# Tuning a nanobody against a MaoC-like protein

The target was a MaoC-like domain-containing protein from the Terrabacteria group. The site covered several strands and adjoining loops, mixing charged side chains with a small hydrophobic patch.

Target sequence: MIRNMNIGDSRSYERTISKADVLAFGTLTKDMNKAHFDEAYTQTTIFKKPIIHGMLLGSLFSKVFGLDYPGEGTIYCSQSLKFLKPAYPDEPLTVKVTVKDIILDKNRVIFTTEIFNKQEELILTGEAMLMPRKES

Starting nanobody: QVQLVESGGALVQPGGSLRLSCAASGFTISDYRTSWYRQAPGKEREWVAAITSGEGITSYEDSVKGRFTISRDDARNTVYLQMNSLKPEDTAVYYCARVDFTKSFAEKYWGQGTQVTVSS

Here is the predicted structure of the unmutated complex.
């Protein structure tokens, strides 16, 4: 698995988070902050409309790493997140992961992790460290 | 050589329609996301619509939804923007861009633009 990876390799995926998804995440985590649900309240803020939870956005990388690249058996070791711009439900997002570094003797891969909004602006950036499944 | 050439801009009355074309050469249009942007006088260039590589999933800025349709003709290597129910606010230079997400800030290669003027 790790031997087939190269620095600079990237994957990108289109994702849309619905208002129902935001409600489910808020209900599950008990994060019912008005910023995510209350249209009248958010009109008075810099956001102007309810926004997606930052941690819900960050969760989009987990599916990519665990199911696609590097794929099944991968352990998610760490993740940093910087929230640069708001994201809104029902608008397409581009989720991008790029191999930044490979540490063969420790079986670790470092990815740059990014999300872009429909206007092609960077809204979230960070790094992830993954431990891919060893070949058997 | 990579080129994008916009065409189809014109003077049109409010409520009218136009179809803009973005003809690509030097690369395969369906391998990349293509976006339309517009720039009104004295304003920053703003995103209008996009069509993704491959599958051709479309997206639109809220102010143009239901009025504008982006499409792609792979055989002609061309992306279109059909603009209906045009308003004076739609007056701008329209640019198409090839978008490359392999870079940190979605690198864009721009065409030269085509002028759309909506006035009575």
């Amino acid at each position: 698995m790790i031997r087939n990876m190269n620095i600079g390799d990237s994957r990108s995926y289109e994702r849309t988070i619905s208002k129902a998804d935001v409600l489910a995440f808020g209900t599950l985590t008990k994060d019912m902050n008005k910023a995510h649900f209350d249209e009248a309240y958010t009109q008075t803020t810099i956001f102007k409309k309810p926004i997606i939870h930052g941690m819900l956005l960050g969760s989009l990388f987990s599916k990519v790493f665990g199911l696609d690249y590097p794929g099944e058996g991968t352990i998610y070791c760490s993740q940093s997140l910087k929230f640069l711009k708001p994201a809104y439900p029902d608008e397409p997002l581009t989720v991008k992961v790029t191999v930044k570094d490979i540490i063969l003797d420790k079986n670790r891969v470092i990815f740059t992790t990014e999300i872009f909004n429909k206007q092609e602006e960077l809204i979230l950036t960070g790094e992830a460290m993954l431990m891919p499944r060893k070949e058997s | 050589q990579v080129q994008l050439v916009e065409s189809g801009g014109a003077l049109v009355q409010p409520g009218g329609s136009l179809r803009l074309s973005c003809a690509a050469s030097g690369f395969t249009i369906s391998d990349y996301r293509t976006s339309w942007y517009r720039q009104a006088p004295g304003k920053e260039r703003e995103w209008v619509a996009a069509i993704t590589s491959g599958e051709g999933i479309t997206s639109y800025e809220d102010s143009v939804k239901g009025r504008f349709t982006i499409s792609r003709d792979d055989a002609r290597n061309t992306v279109y923007l059909q603009m209906n129910s045009l308003k004076p606010e739609d007056t701008a230079v329209y640019y198409c861009a090839r978008v490359d997400f392999t870079k940190s800030f979605a690198e864009k290669y721009w065409g030269q633009g085509t002028q759309v003027t909506v006035s009575s």

All structures and binding effects were computed, not measured. Numbering runs sequentially along each chain rather than by an antibody scheme.

Initially, the nanobody's Arg33, Ser35, Tyr37, Val99 and Lys108 surrounded target Glu120, while its Trp47, Tyr60 and Asp62 met target Lys118. In CDR3, Phe101 rested on target Thr94 and Phe116. Each step mutated the template, meaning the best nanobody so far.

## 1. Position 35

Threonine in place of Ser35 reduced predicted binding. This CDR1 serine had hydrogen-bonded to target Glu120, and the variant could not be placed reliably. Threonine keeps the hydroxyl, so its extra methyl may have crowded the site.

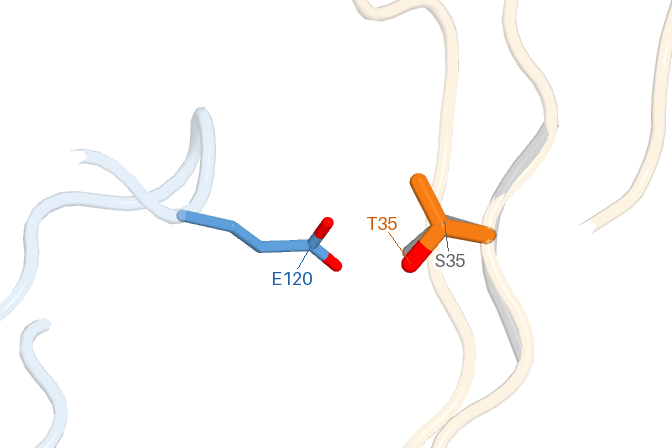
Threonine (orange) in place of Ser35 (gray), overlaid on the template's pose, with target Glu120 (blue). These views use one predicted model apiece and draw its polar contacts as dashes; the text counts only contacts that most of the models share.

## 2. Positions 35 and 102

Histidine in place of Ser35, with aspartate in place of Thr102, scored below the template. Ser35 had bonded to target Glu120, whereas Thr102 in CDR3 only grazed target Lys96. Histidine's bulk was a plausible cause, but no dependable pose emerged to check it.

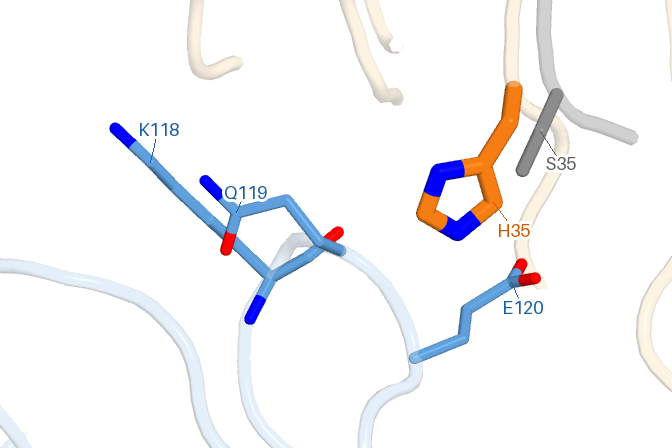
Histidine in place of Ser35, with target Lys118, Gln119 and Glu120.

## 3. Positions 33 and 101

Glutamate in place of Arg33, with methionine in place of Phe101, was disfavored by the calculation. In CDR1, Arg33 had formed salt bridges with target Glu14 and Glu120, which glutamate would probably repel. Methionine also removed the ring that lay against target Phe116. The variant's placement was uncertain.

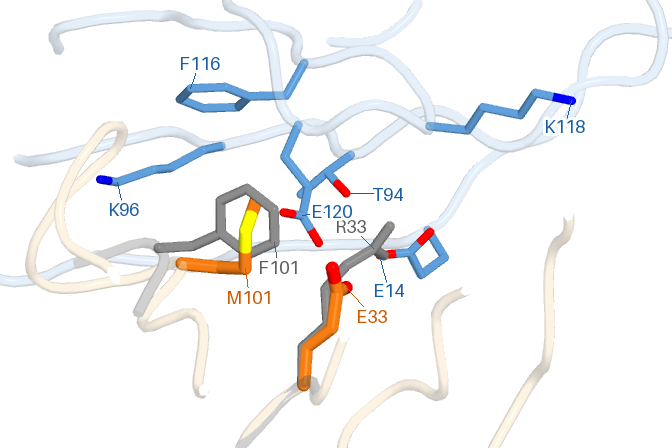
Glutamate and methionine in place of Arg33 and Phe101, overlaid near target Glu14, Phe116 and Glu120.

## 4. Positions 35 and 101

Threonine in place of Ser35, with tyrosine in place of Phe101, came out behind in the prediction. No reliable model showed whether the contacts with target Glu120, Thr94 and Phe116 survived. Threonine had already been unfavorable alone, so tyrosine's effect remained unknown.

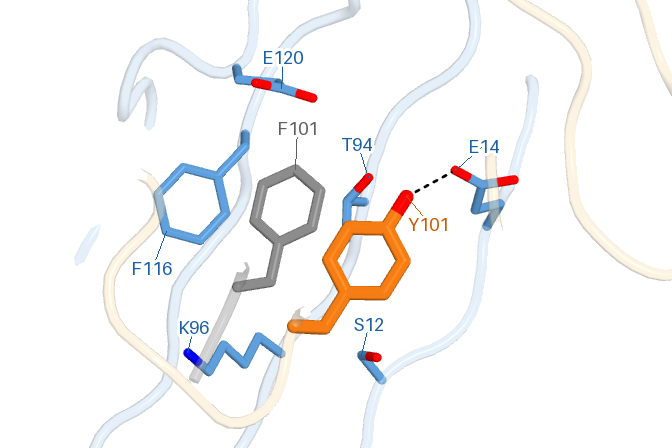
Tyrosine in place of Phe101, with target Thr94, Lys96 and Phe116.

## 5. Positions 52 and 103

Serine in place of Thr52, with proline in place of Lys103, improved predicted binding, and both were kept. In CDR2, Ser52 settled against target Glu14, which threonine had only brushed.

Proline gave up a backbone hydrogen bond to target Lys96 and just skimmed target Glu114, while Phe105 left target Leu122. However, the Ser104 backbone now bonded to target Glu114, Phe101 reached target Glu120, and Ser59 met target Lys118. Proline may have reshaped CDR3, though neither mutation was tested alone.

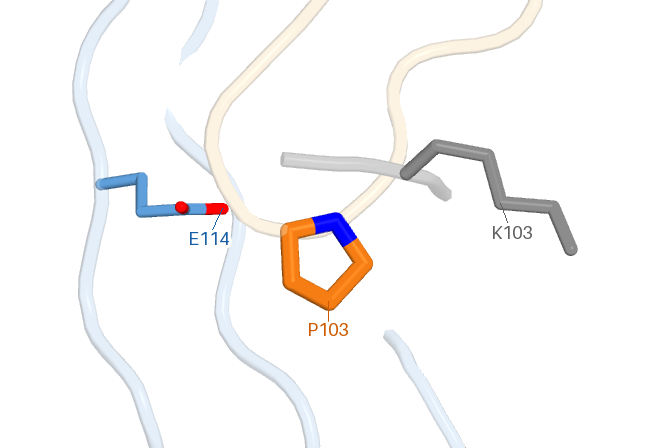
Proline in place of Lys103, with the old nanobody overlaid on the new pose near target Glu114.

## 6. Positions 35 and 59

Threonine in place of Ser35, with aspartate in place of Ser59, scored far below the template. Ser59 in CDR2 had rested on target Pro92 and Lys118. Charge there may have compounded the suspected crowding near target Glu120, but no trustworthy complex emerged.

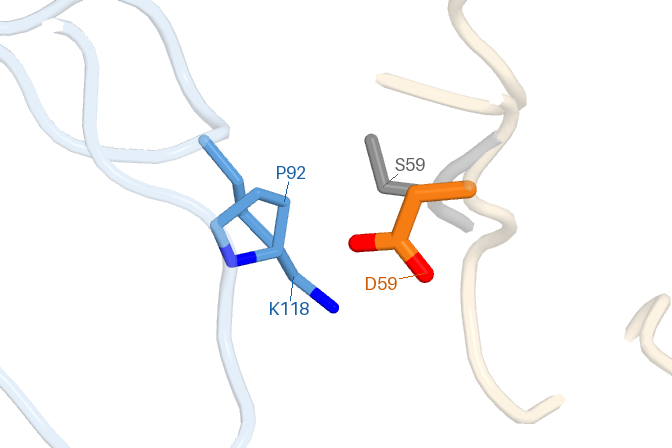
Aspartate in place of Ser59, with target Pro92 and Lys118.

## 7. Positions 35 and 101

With arginine in place of Ser35 and lysine in place of Phe101, predicted binding fell sharply, leaving the pose unresolved. Arginine complements target Glu120 in charge but was probably too large. Lysine replaced aromatic packing with a positive charge that could repel target Lys96.

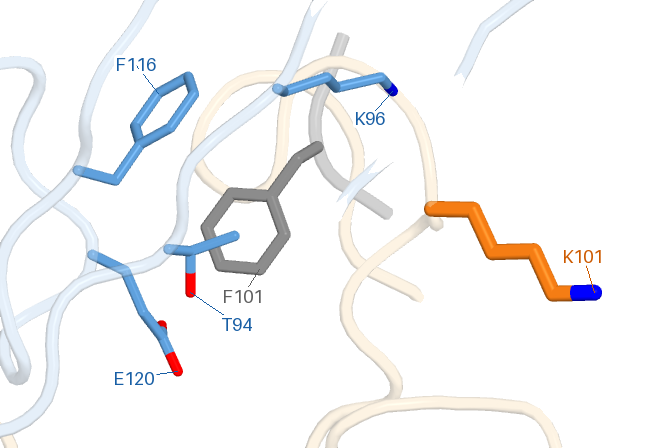
Lysine in place of Phe101, overlaid near target Thr94, Lys96, Phe116 and Glu120.

## 8. Positions 102 and 105

Isoleucine in place of Thr102, with valine in place of Phe105, was computed to be favorable and became the template. Both CDR3 positions touched the target only lightly, before and after. Ala106 gained packing against target Phe116, while Ser59 lost it against target Lys118. The benefit may have come from how the loop sat.

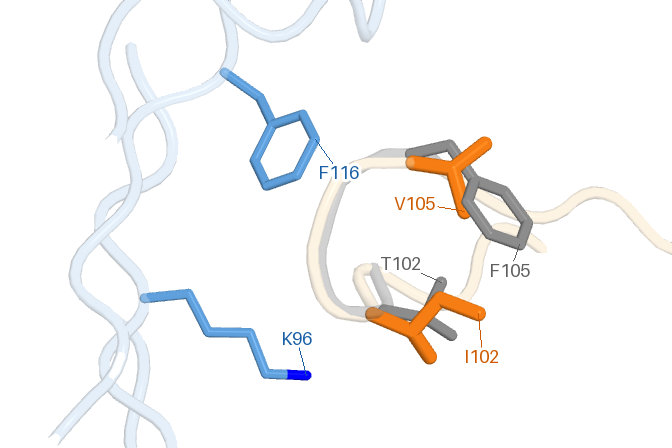
Isoleucine and valine in place of Thr102 and Phe105, with target Lys96 and Phe116.

## 9. Positions 50 and 104

Serine in place of Ala50, with alanine in place of Ser104, reduced predicted binding. Ser50 in CDR2 added a hydrogen bond to target Glu120, and Ala104 kept the backbone bond to target Glu114. Ser52, however, slipped off target Glu14. An extra hydrogen bond did not guarantee a gain.

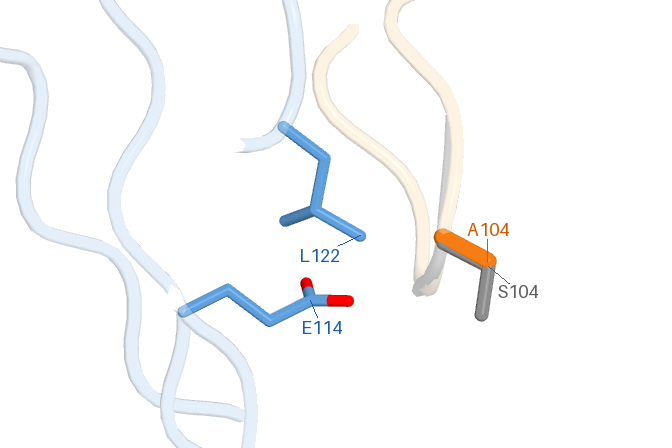
Alanine in place of Ser104, with target Glu114 and Leu122.

## 10. Position 103

Aspartate in place of Pro103 was computed to be unfavorable. Ser59 regained target Lys118 and Ser104 added a bond to target Glu114, but Ala106 lost target Phe116. Losing proline's rigidity, or bringing negative charge near target Glu114, could explain the cost.

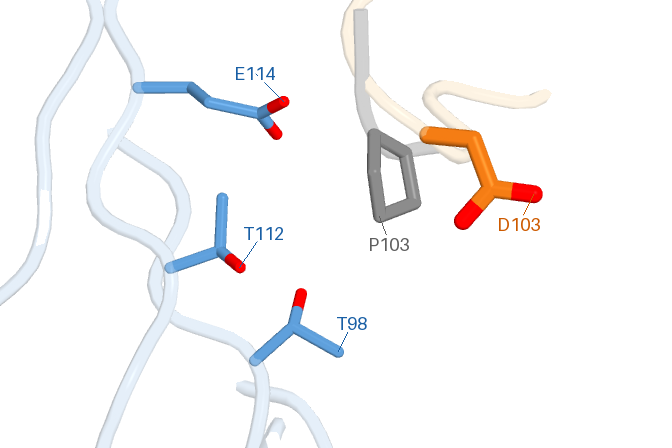
Aspartate in place of Pro103, with target Thr98, Thr112 and Glu114.

## 11. Positions 52 and 104

Lysine in place of Ser52, with methionine in place of Ser104, came out far behind in the prediction. Methionine kept the backbone bond and added packing against target Leu122 and Thr125. Lysine hardly reached target Glu14 despite its opposite charge, and Ser59 lost target Pro92, suggesting that CDR2 was displaced.

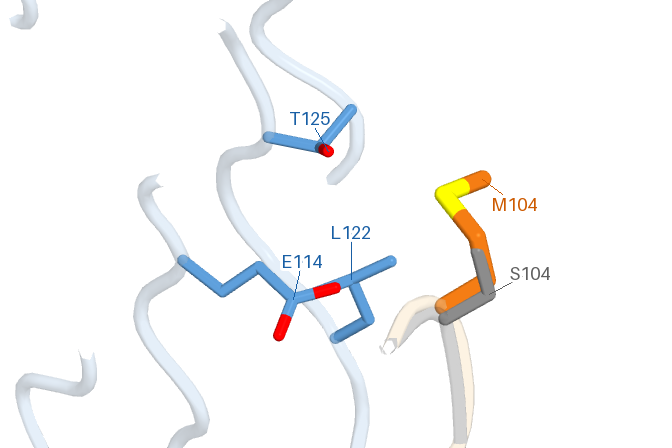
Methionine in place of Ser104, with target Glu114, Leu122 and Thr125.

## 12. Positions 103 and 104

Asparagine in place of Pro103, with alanine in place of Ser104, scored below the template. The backbone bond to target Glu114 survived, but Tyr37 lost packing against target Glu120, as did Ala106 against target Phe116. That last loss accompanied both replacements of Pro103, hinting that proline positioned the loop.

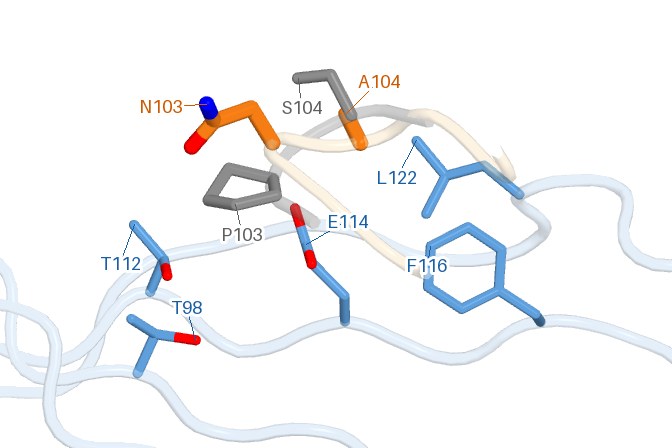
Asparagine and alanine in place of Pro103 and Ser104, with target Glu114, Phe116 and Leu122.

## 13. Position 102

Proline in place of Ile102 greatly reduced predicted binding. Both residues only brushed the target, and Ser104 even gained a hydrogen bond to target Glu114, so the contacts did not explain the drop. Backbone strain was one possibility.

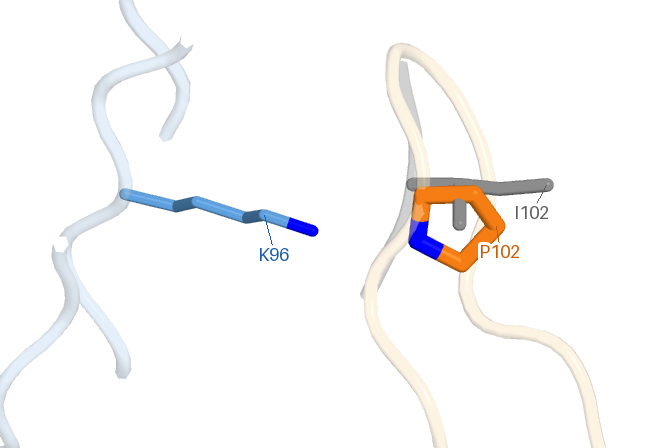
Proline in place of Ile102, with target Lys96.

## 14. Positions 35 and 101

Glycine in place of both Ser35 and Phe101 was strongly disfavored by the calculation, and no convincing pose remained. The hydroxyl that bonded to target Glu120 and the ring that covered target Thr94 and Phe116 were both gone, probably leaving gaps.

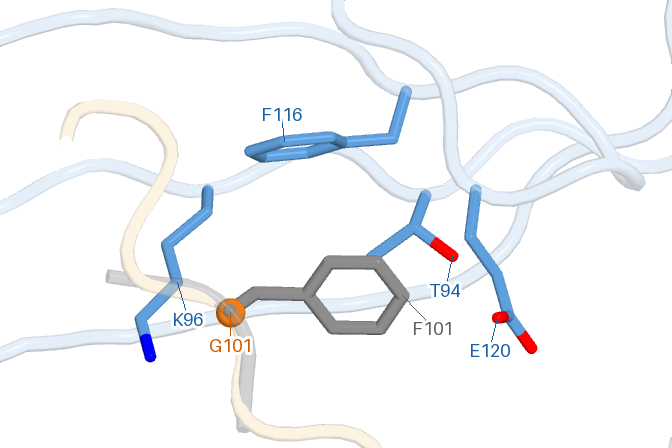
Glycine in place of Phe101, overlaid near target Thr94, Lys96, Phe116 and Glu120.

## 15. Position 59

Aspartate in place of Ser59, this time alone, scored far below the template. It stayed against target Pro92 and formed a salt bridge with target Lys118. But Asp62 lost its own bridge to that lysine, and Ser52 left target Glu14. The new charge apparently competed with an existing pair.

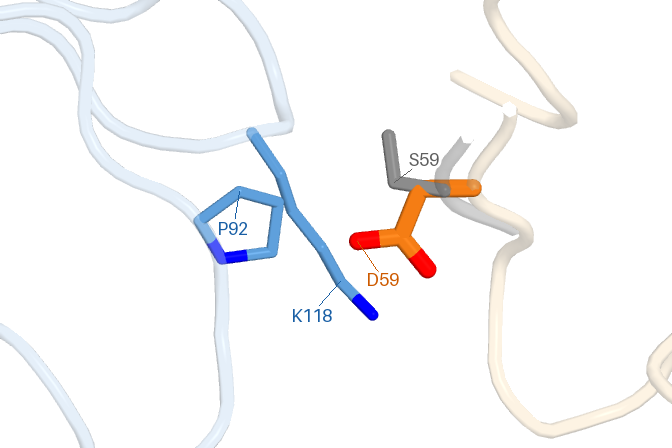
Aspartate in place of Ser59, with target Pro92 and Lys118.

## 16. Position 107

Lysine in place of Glu107 came out ahead in the prediction and was kept. Neither residue at this CDR3 position made a lasting target contact. Reversing the charge may have suited the target's nearby glutamates at longer range.

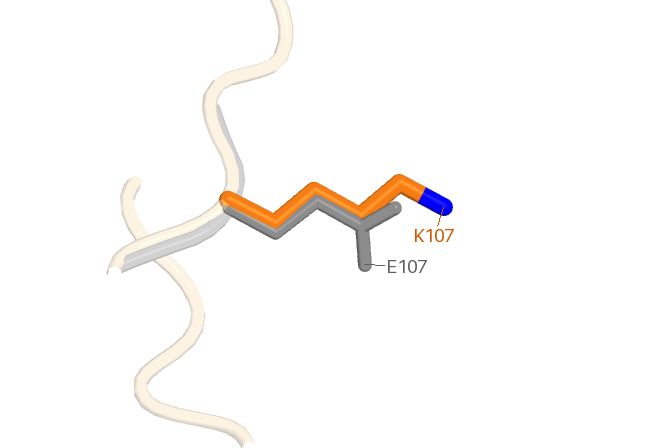
Lysine in place of Glu107, with no target residue close enough to draw.

## 17. Positions 59 and 99

With tryptophan in place of Ser59 and histidine in place of Val99, predicted binding was greatly reduced. Ser59 had lain against target Pro92 and Lys118, and Val99 in CDR3 against target Glu120. Both replacements were larger, suggesting crowding, but the variant could not be positioned reliably.

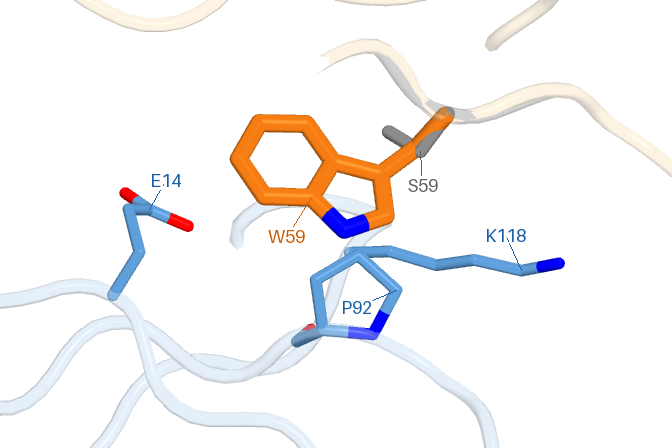
Tryptophan in place of Ser59, overlaid near target Glu14, Pro92 and Lys118.

## What the predictions favored

The best design came from step 16 and carried Ser52, Ile102, Pro103, Val105 and Lys107. It scored far above the start, with moderate confidence in its modelled interface.

Final nanobody: QVQLVESGGALVQPGGSLRLSCAASGFTISDYRTSWYRQAPGKEREWVAAISSGEGITSYEDSVKGRFTISRDDARNTVYLQMNSLKPEDTAVYYCARVDFIPSVAKKYWGQGTQVTVSS

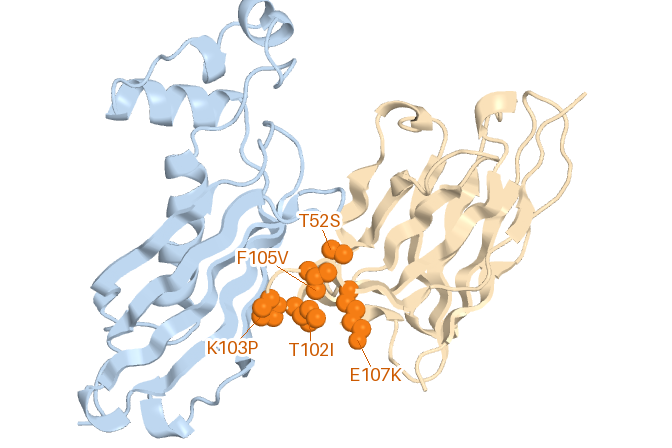
The final complex, with the target pale blue, the nanobody pale orange and the mutated side chains as orange spheres.

The predictions favored a binder that surrounded target Glu120 with positive charges at 33 and 108, hydroxyls at 35 and 37, and a compact valine at 99. They also favored retaining Trp47, Tyr60 and Asp62 around target Lys118, and aromatic Phe101 on target Thr94 and Phe116, although Phe101 was never mutated alone.

Small serines suited 52 and 59. CDR3 did best with isoleucine at 102, proline at 103, valine at 105 and lysine at 107, with the Ser104 backbone bonded to target Glu114.

The calculations argued against enlarging Ser35, placing aspartate at 59 or proline at 102, and replacing Pro103. New contacts often failed to pay off when existing ones were lost.